# Side-chain replacements in a nanobody directed at a bacterial HEAT repeat protein

A helical phenylalanine is the only aromatic residue at the site considered here, on a bacterial HEAT repeat protein, or possibly one domain of it. The binder is a 122-residue nanobody with three variable loops, CDR1 to CDR3.

Target sequence: MVEVVMDPARIGRLAKALAFICGKDHPTTVALQTAAESGTERDIQKARALFVKLKPGERQAALSMLSE

Starting nanobody: QWQLVESGGGLVQAGGSLRLSCTASGFSFMPSNSGWYRQTAGNEREWVAFINITRKRVYADSVKGRFTISRDNAKNTVYLQMNSLKPEDTAVYYCATDEHSPFESKGQEEYWGQGTPVTVSS

A model of the two together, with the target as the first chain:
């Protein structure tokens, strides 16, 4: 099975964006930061699961901060 | 030195409208990511609206279709147009930007500006 390797920099940018929208202590923000630091598949999948459970407006706001 | 100043709040009847302003003083925050938040006594702060650096706008479900965020770069100001106001919109409204987010300030009580209070009567 192919493991997906996520770019820690992209995850770190999403953690900073979500810290602005939802707060530094929000469980999803913490999970994203942990995944950015460790790079492990387990941490990335946990962060992804929590991110998809956010309210739609919060998700959209955080993602829009990643626009270039 | 630097600060964000919210204004435009007040007392308004249900169904009415208000326009809030957030002006940066001592720095320029444009173009930047900006948002509005509100808080009632005894409750956690609630995100309301967001505008990113390319003017994409996102709203909390509770205000969608009634509130509009906008930005005037020439005036270094972000606005929140609030229409069809309801008593449940009563709160103190705060603005934030990338550099002055309430989430990034230690001792938020010390750095929560006064905000701009909005009261919507029935």
């Amino acid at each position: 099975m192919v493991e997906v390797v996520m770019d820690p920099a992209r995850i770190g940018r999403l953690a900073k964006a979500l810290a602005f929208i939802c707060g530094k202590d929000h469980p999803t923000t913490v999970a994203l930061q942990t995944a950015a630091e460790s790079g492990t598949e387990r941490d990335i999948q946990k962060a992804r699961a929590l991110f998809v459970k956010l309210k739609p407006g919060e998700r959209q706001a955080a993602l829009s901060m990643l626009s270039e | 030195q630097w600060q964000l100043v919210e204004s435009g709040g007040g007392l308004v009847q249900a169904g009415g409208s208000l326009r809030l302003s957030c002006t940066a003083s001592g720095f320029s925050f444009m173009p930047s990511n900006s948002g509005w938040y509100r808080q009632t006594a005894g409750n956690e702060r609630e995100w309301v609206a967001f505008i990113n650096i390319t003017r994409k706008r996102v709203y909390a479900d509770s205000v969608k279709g009634r509130f509009t965020i906008s930005r005037d770069n020439a005036k270094n100001t972000v606005y929140l147009q609030m229409n069809s106001l309801k008593p449940e919109d009563t709160a103190v409204y705060y603005c934030a930007t990338d550099e002055h987010s309430p989430f990034e300030s230690k001792g938020q009580e010390e750095y929560w500006g006064q905000g701009t209070p909005v009261t919507v009567s029935s």

All structures and binding outcomes below come from computation, and none has been measured. Each mutant is built on and compared with the baseline, the best design so far, which changes only when a mutant surpasses it. Numbering is sequential along each chain and follows no antibody scheme. Residues belong to the binder unless assigned to the target.

1. With N33F+V58L+F103D installed, the nanobody is predicted to be an inferior binder. CDR1 gains an aromatic ring, CDR2 gains a longer aliphatic side chain, and CDR3 trades a ring for a negative charge. Neither this mutant nor the starting design can be placed reliably on the target, so contacts cannot explain the decline.

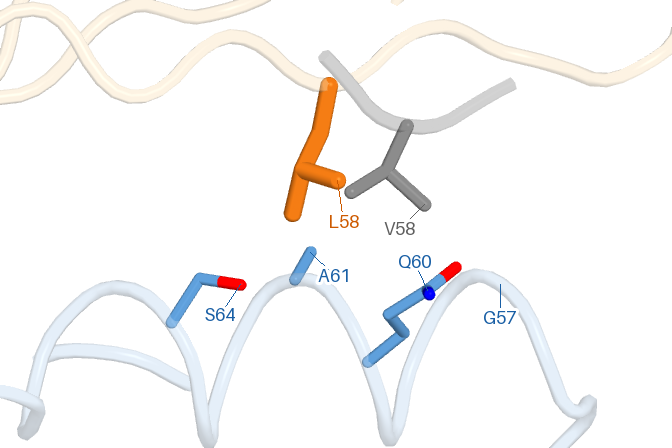
V58L is shown with target Gly57, Gln60, Ala61 and Ser64, the old side chain in gray, the new in orange and target residues in blue. Throughout, dashed lines are the polar contacts of just the one model drawn; a bond that most other predictions lack is treated as absent in the text.

2. T97K+F103Y is likely neutral for predicted binding. These CDR3 replacements add a positive charge and a hydroxyl on the existing ring, and the binding geometry stays unresolved. The starting design remains the baseline.

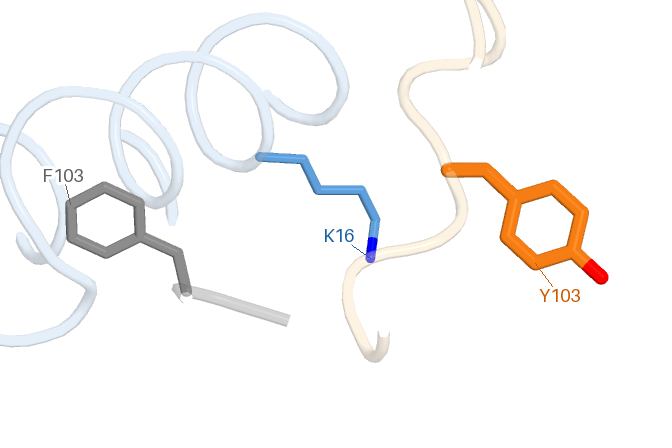
F103Y is shown with target Lys16, the old binder superposed on the new pose.

3. For N52F+V58M+S101G, modelled binding deteriorates. CDR2 acquires larger nonpolar side chains while glycine allows CDR3 more freedom, but without a dependable structure the cause is unknown.

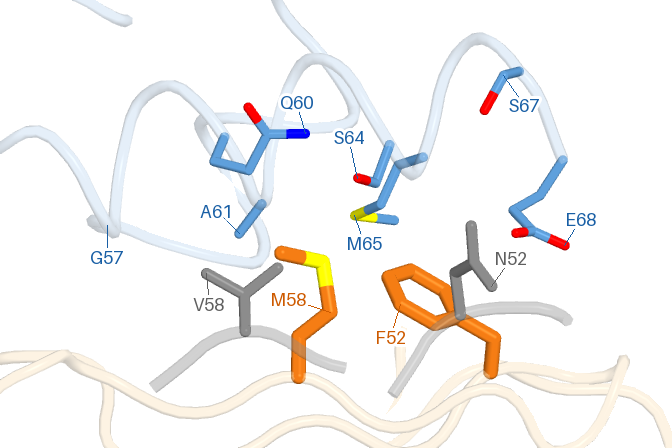
V58M and N52F appear with target residues including Gln60, Ala61, Ser64 and Met65.

4. With N33F+N52L+F103D, predicted binding goes down. The asparagine amides in CDR1 and CDR2 give way to hydrophobic groups, and CDR3 loses an aromatic ring. No trustworthy contacts emerge.

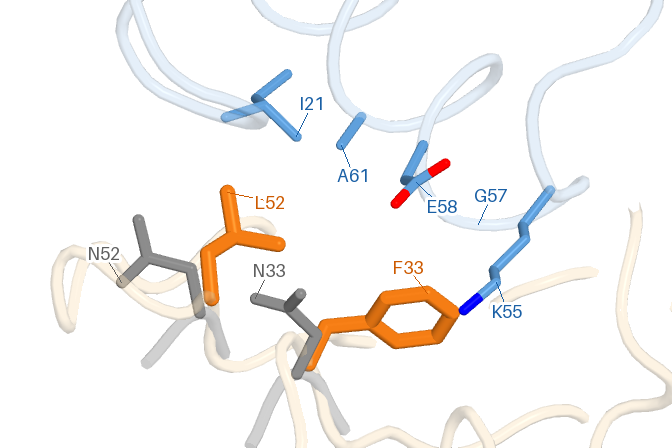
N33F and N52L appear with target Ile21, Lys55, Gly57, Glu58 and Ala61, the old binder superposed on the new pose.

5. The computed effect of F29V+N52L+F103D on binding is unfavorable. Phenylalanines leave CDR1 and CDR3, CDR2 loses an amide, and the placement remains uncertain. Asp103 recurs among the poorer mutants, though never alone.

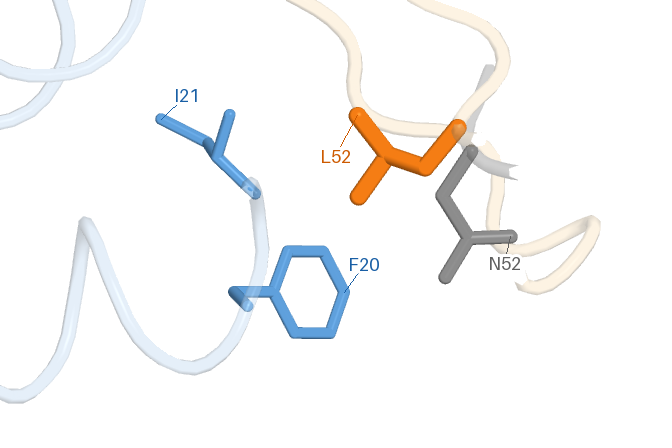
N52L appears with target Phe20 and Ile21, the old binder superposed on the new pose.

6. Carrying V58Y+Y59Q+S101W, the nanobody is expected to be a poorer binder. A tyrosine effectively moves one place along CDR2, and a bulky indole enters CDR3. Where either would meet the target is unclear.

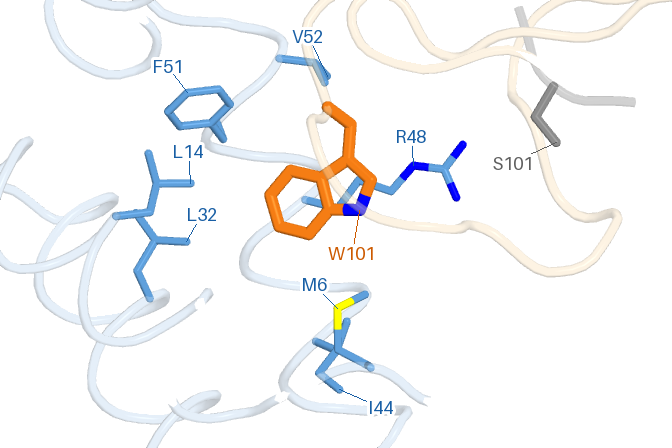
S101W appears with target residues including Leu14, Arg48 and Phe51, the old binder superposed on the new pose.

7. N52H+F103M is predicted to be roughly neutral for binding. Histidine keeps the CDR2 position polar and methionine keeps the CDR3 position hydrophobic, which may account for the tolerance, although no reliable contacts support this. Neither is retained.

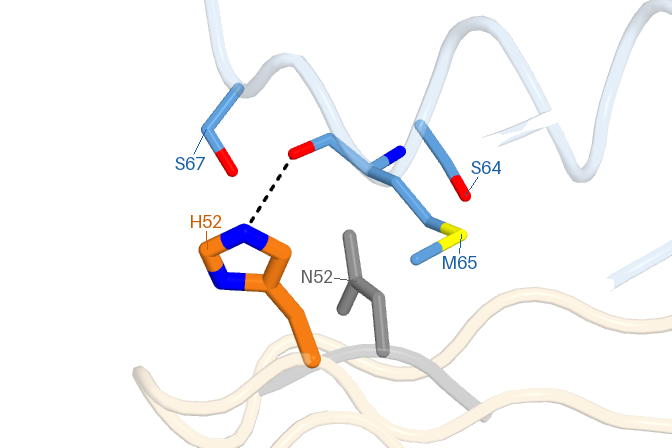
N52H is shown with target Ser64, Met65 and Ser67.

8. For N52F+V58M+F103S, computed binding weakens. The CDR2 pair from mutant 3 now accompanies a small polar residue in CDR3, again without a settled orientation on the target.

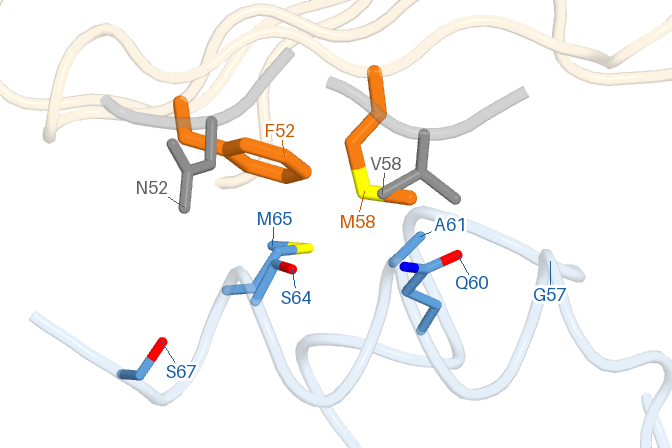
V58M and N52F are drawn with target residues including Gln60, Ala61, Ser64 and Met65.

9. With V58D+Y59T+S101K, expected binding falls. CDR2 exchanges nonpolar and aromatic surface for an acid and a small alcohol, while CDR3 gains a positive charge. The complex is too uncertain to interpret, and the starting design is still the baseline.

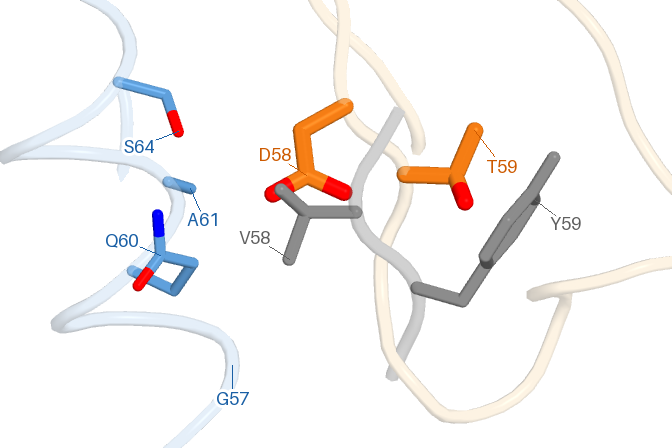
V58D and Y59T are drawn with target Gly57, Gln60, Ala61 and Ser64.

10. The predicted effect of F50M+Q108D on binding is favorable. A credible pose now appears, in which Met50 of CDR2 rests against target Ala61 and Met65. A flexible thioether may fit this nonpolar helical surface more readily than a rigid ring. Asp108 in CDR3 makes no persistent contact, but an indirect contribution cannot be excluded. Both replacements enter the baseline.

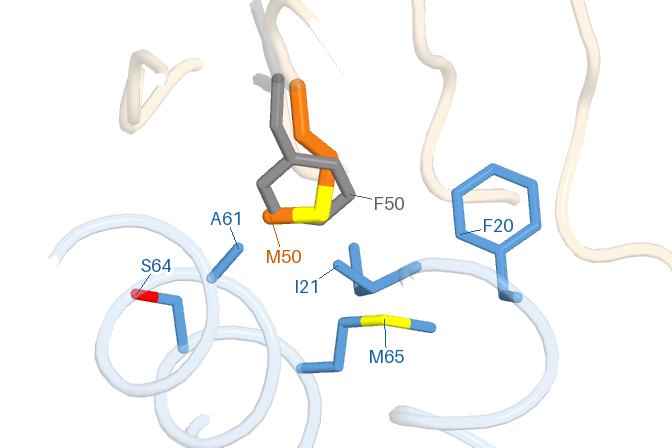
F50M is shown with target Phe20, Ile21, Ala61, Ser64 and Met65.

11. With V58L+F103L+E104L installed, the nanobody is predicted to be a superior binder. Where Val58 lies against target Gly57, Gln60 and Ala61, the longer Leu58 covers target Gln60, Ala61 and Ser64, and Asn52 gains a hydrogen bond to that serine. In CDR3, Phe103 leans on target Phe20, whereas Leu103 only brushes target Ala19, Phe20 and Lys24. Its neighbor changes in the opposite way: Glu104 merely grazes target Lys16, but Leu104 settles against target Ala19 and Phe20. A nonpolar residue at 104 plausibly suits this patch better than a carboxylate. All three replacements are carried forward.

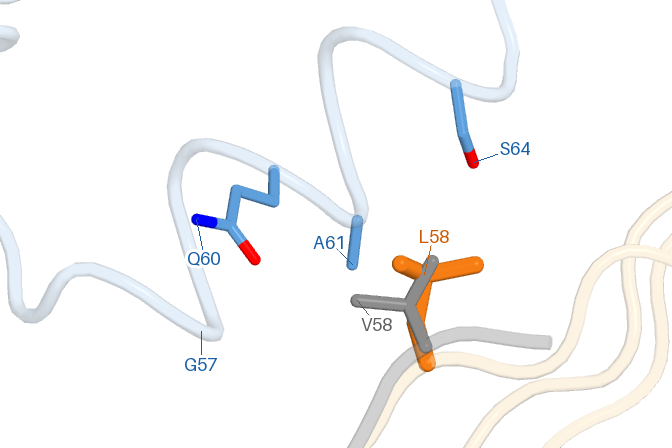
V58L is shown with target Gly57, Gln60, Ala61 and Ser64.

12. N52L+L104W+E110I is expected to be strongly detrimental to binding. Leucine cannot reproduce the side-chain hydrogen bonding of Asn52, a partner of target Ser64, and tryptophan adds bulk where Leu104 meets target Ala19 and Phe20. Glu110 in CDR3 has no stable contact to lose. The mutant lacks a reliable pose, so the damage cannot be apportioned.

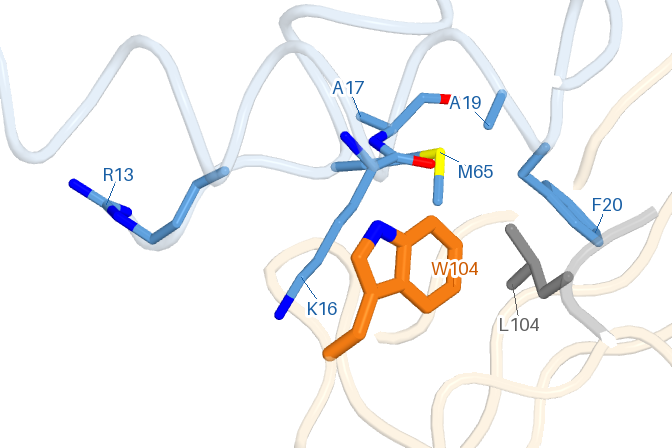
L104W appears with target residues including Lys16, Ala19 and Phe20, the mutant superposed on the earlier design's pose.

13. For N33F+L104W, modelled binding deteriorates sharply. Asn33 contacts only target Met65, whereas Phe33 also reaches target Lys16, Ala17 and Phe20, and the nanobody shifts. Trp104 only skims target Ala19 and Lys24, giving up the leucine's packing. Framework Tyr37 gains contact with target Phe20, and Asn52 meets target Met65 and hydrogen-bonds to its backbone, but framework Trp47 leaves target Gly57, Glu58 and Ala61. The new contacts apparently fail to repay those lost, and mutant 11 remains the baseline.

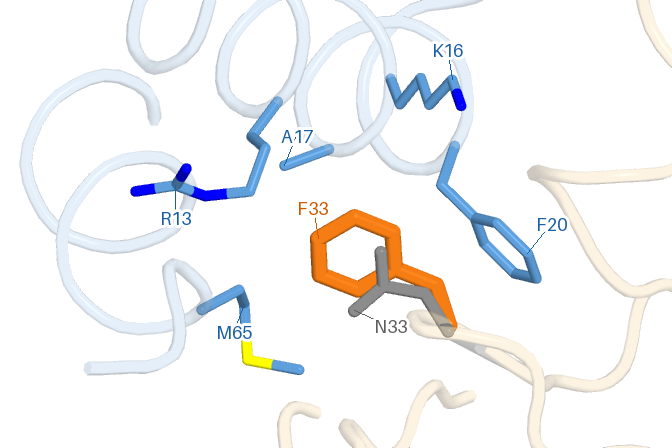
N33F appears with target Arg13, Lys16, Ala17, Phe20 and Met65, the old binder superposed on the new pose.

14. With I53P+S101D+E110I, predicted binding drops steeply. Of the original residues only Ser101 steadily touches the target, at its Phe20, and the mutant can no longer be positioned with confidence. A carboxylate beside that ring could be costly, as could a proline constraining CDR2 or the loss of Glu110, but the effects are not separated.

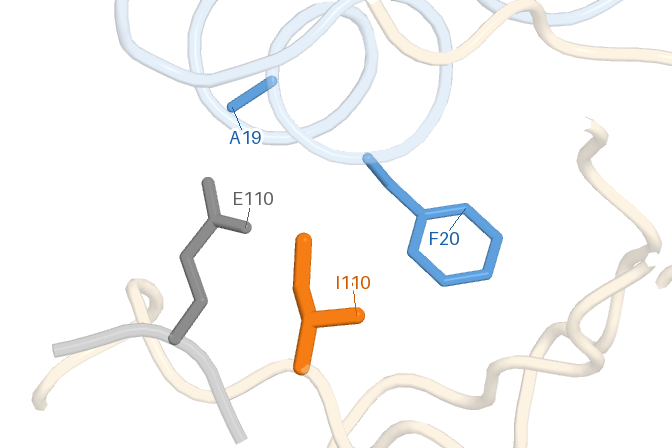
E110I appears with target Ala19 and Phe20, the mutant superposed on the earlier design's pose.

15. The computed effect of T54S+R55G+L104W on binding is favorable. Leu104 offers only nonpolar contact with target Ala19 and Phe20. Trp104 hydrogen-bonds to the backbone of both, lies against target Phe20, Cys22 and Gly23, and forms a main-chain hydrogen bond with the backbone of target Lys24. An indole combines a broad face with an NH donor, which should suit the end of a helix, where carbonyls lack their usual partners. In CDR2, Ser54 gives up the contact of Thr54 with target Glu68, and position 55 has no lasting contact before or after. Since L104W also occurs in mutants 12 and 13, its value seems to depend on the accompanying replacements. This mutant becomes the baseline.

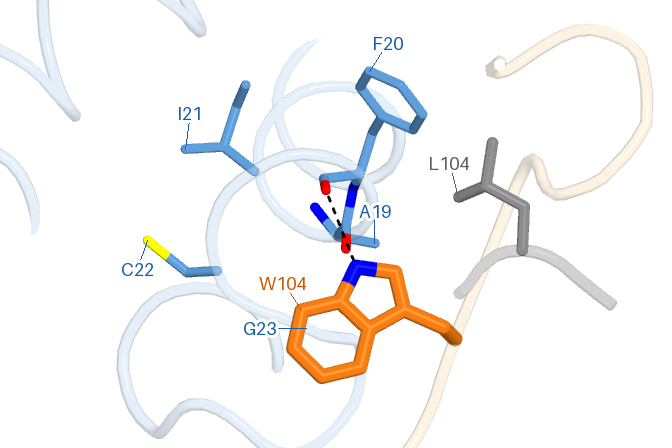
L104W appears with target Ala19 through Gly23, the old binder superposed on the new pose.

16. Bearing N52L+I53P+E110I, the nanobody is predicted to be a far inferior binder. Asn52 now only grazes target Ser64 in the baseline, while Leu52 spreads over target Ser64, Met65 and Glu68. Pro53 and Ile110, at previously unengaged positions, reach target Glu68 and Phe20, respectively. Asn33 also meets target Phe20, and Lys56 hydrogen-bonds to target Ser64. However, Met50 leaves target Ala61, and Trp104 loses its hydrogen bonds to target Ala19 and Phe20. These interactions seem to matter more than the added surface.

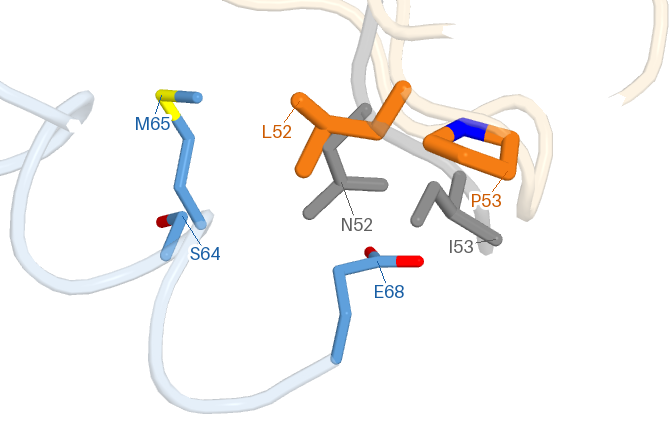
N52L and I53P are drawn with target Ser64, Met65 and Glu68.

17. N33H+N52F+W104L is modelled as highly detrimental to binding. His33 keeps the contact with target Met65 and adds target Glu68, while Phe52 covers both along with target Ser64. Lys56 hydrogen-bonds to that serine, and Leu103 meets target Phe20. Yet Leu104 holds none of the tryptophan's contacts, Met50 parts from target Ala61, and Leu58 from target Ser64. The decline probably reflects losses on both target helices.

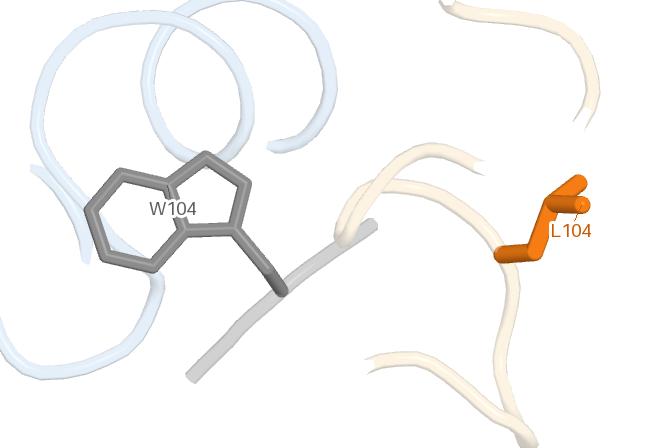
W104L is shown with no target residue near enough to draw, the old binder superposed on the new pose.

18. For N52F+D98L+S105D, predicted binding declines. Phe52 expands a marginal contact into packing with target Ala61, Ser64, Met65 and Glu68. In CDR3, Leu98 touches target Phe20 as Asp98 does, while Asp105 loses the contact of Ser105 with target Lys24 despite its complementary charge. The pose moves, bringing Lys56, Ala96 and Trp104 to target Ser64, Phe20 and Arg13, respectively. Met50 again leaves target Ala61, Leu58 leaves target Ser64, and Trp104 loses its hydrogen bond to target Ala19. Bulk at 52 may displace its CDR2 neighbors, and the replacements are not kept.

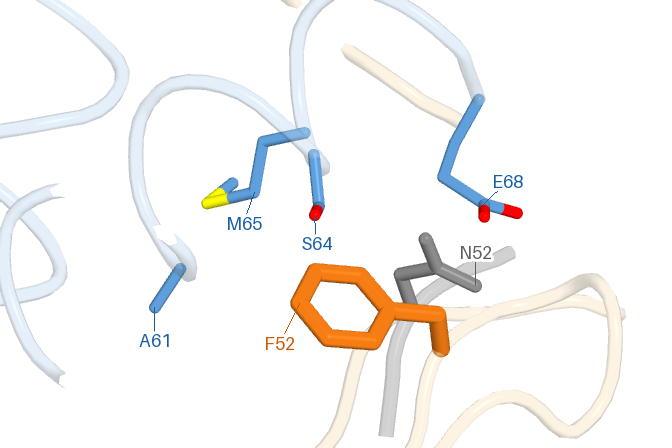
N52F is shown with target Ala61, Ser64, Met65 and Glu68.

The best design overall is mutant 15, which differs from the start by F50M+T54S+R55G+V58L+F103L+E104W+Q108D. It is predicted to bind far better than the starting nanobody, through an interface modelled with moderate confidence.

Its sequence is: QWQLVESGGGLVQAGGSLRLSCTASGFSFMPSNSGWYRQTAGNEREWVAMINISGKRLYADSVKGRFTISRDNAKNTVYLQMNSLKPEDTAVYYCATDEHSPLWSKGDEEYWGQGTPVTVSS

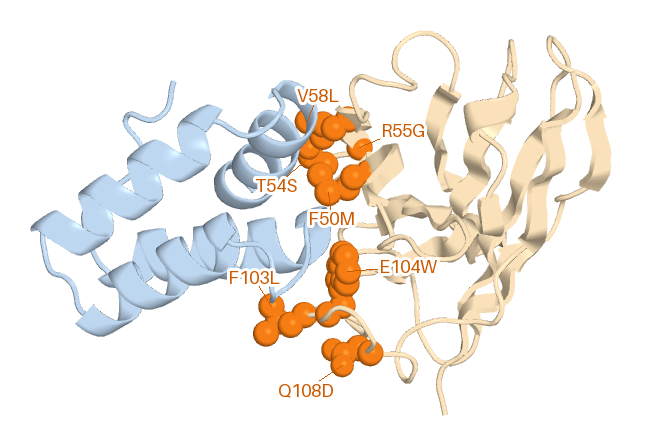
The whole final complex is shown with the target pale blue, the binder pale orange and side chains that differ from the start as orange spheres.

The predictions favor a binder that engages two helical patches together. Around target Phe20, they favor tryptophan at 104, which supplies both packing and hydrogen bonds to the backbone, although its gain is seen only alongside Ser54 and Gly55. Asp98 rests against target Phe20 and Tyr37 hydrogen-bonds to that residue's backbone. The small Ser105 meets target Lys24, and the Lys106 backbone bonds to target Asp25. Around target Ala61 and Met65, the preference is for nonaromatic hydrophobic side chains, Met50 and Leu58. These are supported by Asn33, the framework ring of Trp47, and a hydrogen bond from framework Asp61 to the backbone of target Gly57.

The predictions disfavor mutants with rings at 33, leucine or phenylalanine at 52, proline at 53 or isoleucine at 110, though none of these is tested alone. They point to keeping 33 and 52 small and polar, and to avoiding extra hydrophobic contact that comes at the expense of the interactions of Trp47, Met50, Leu58 and Trp104.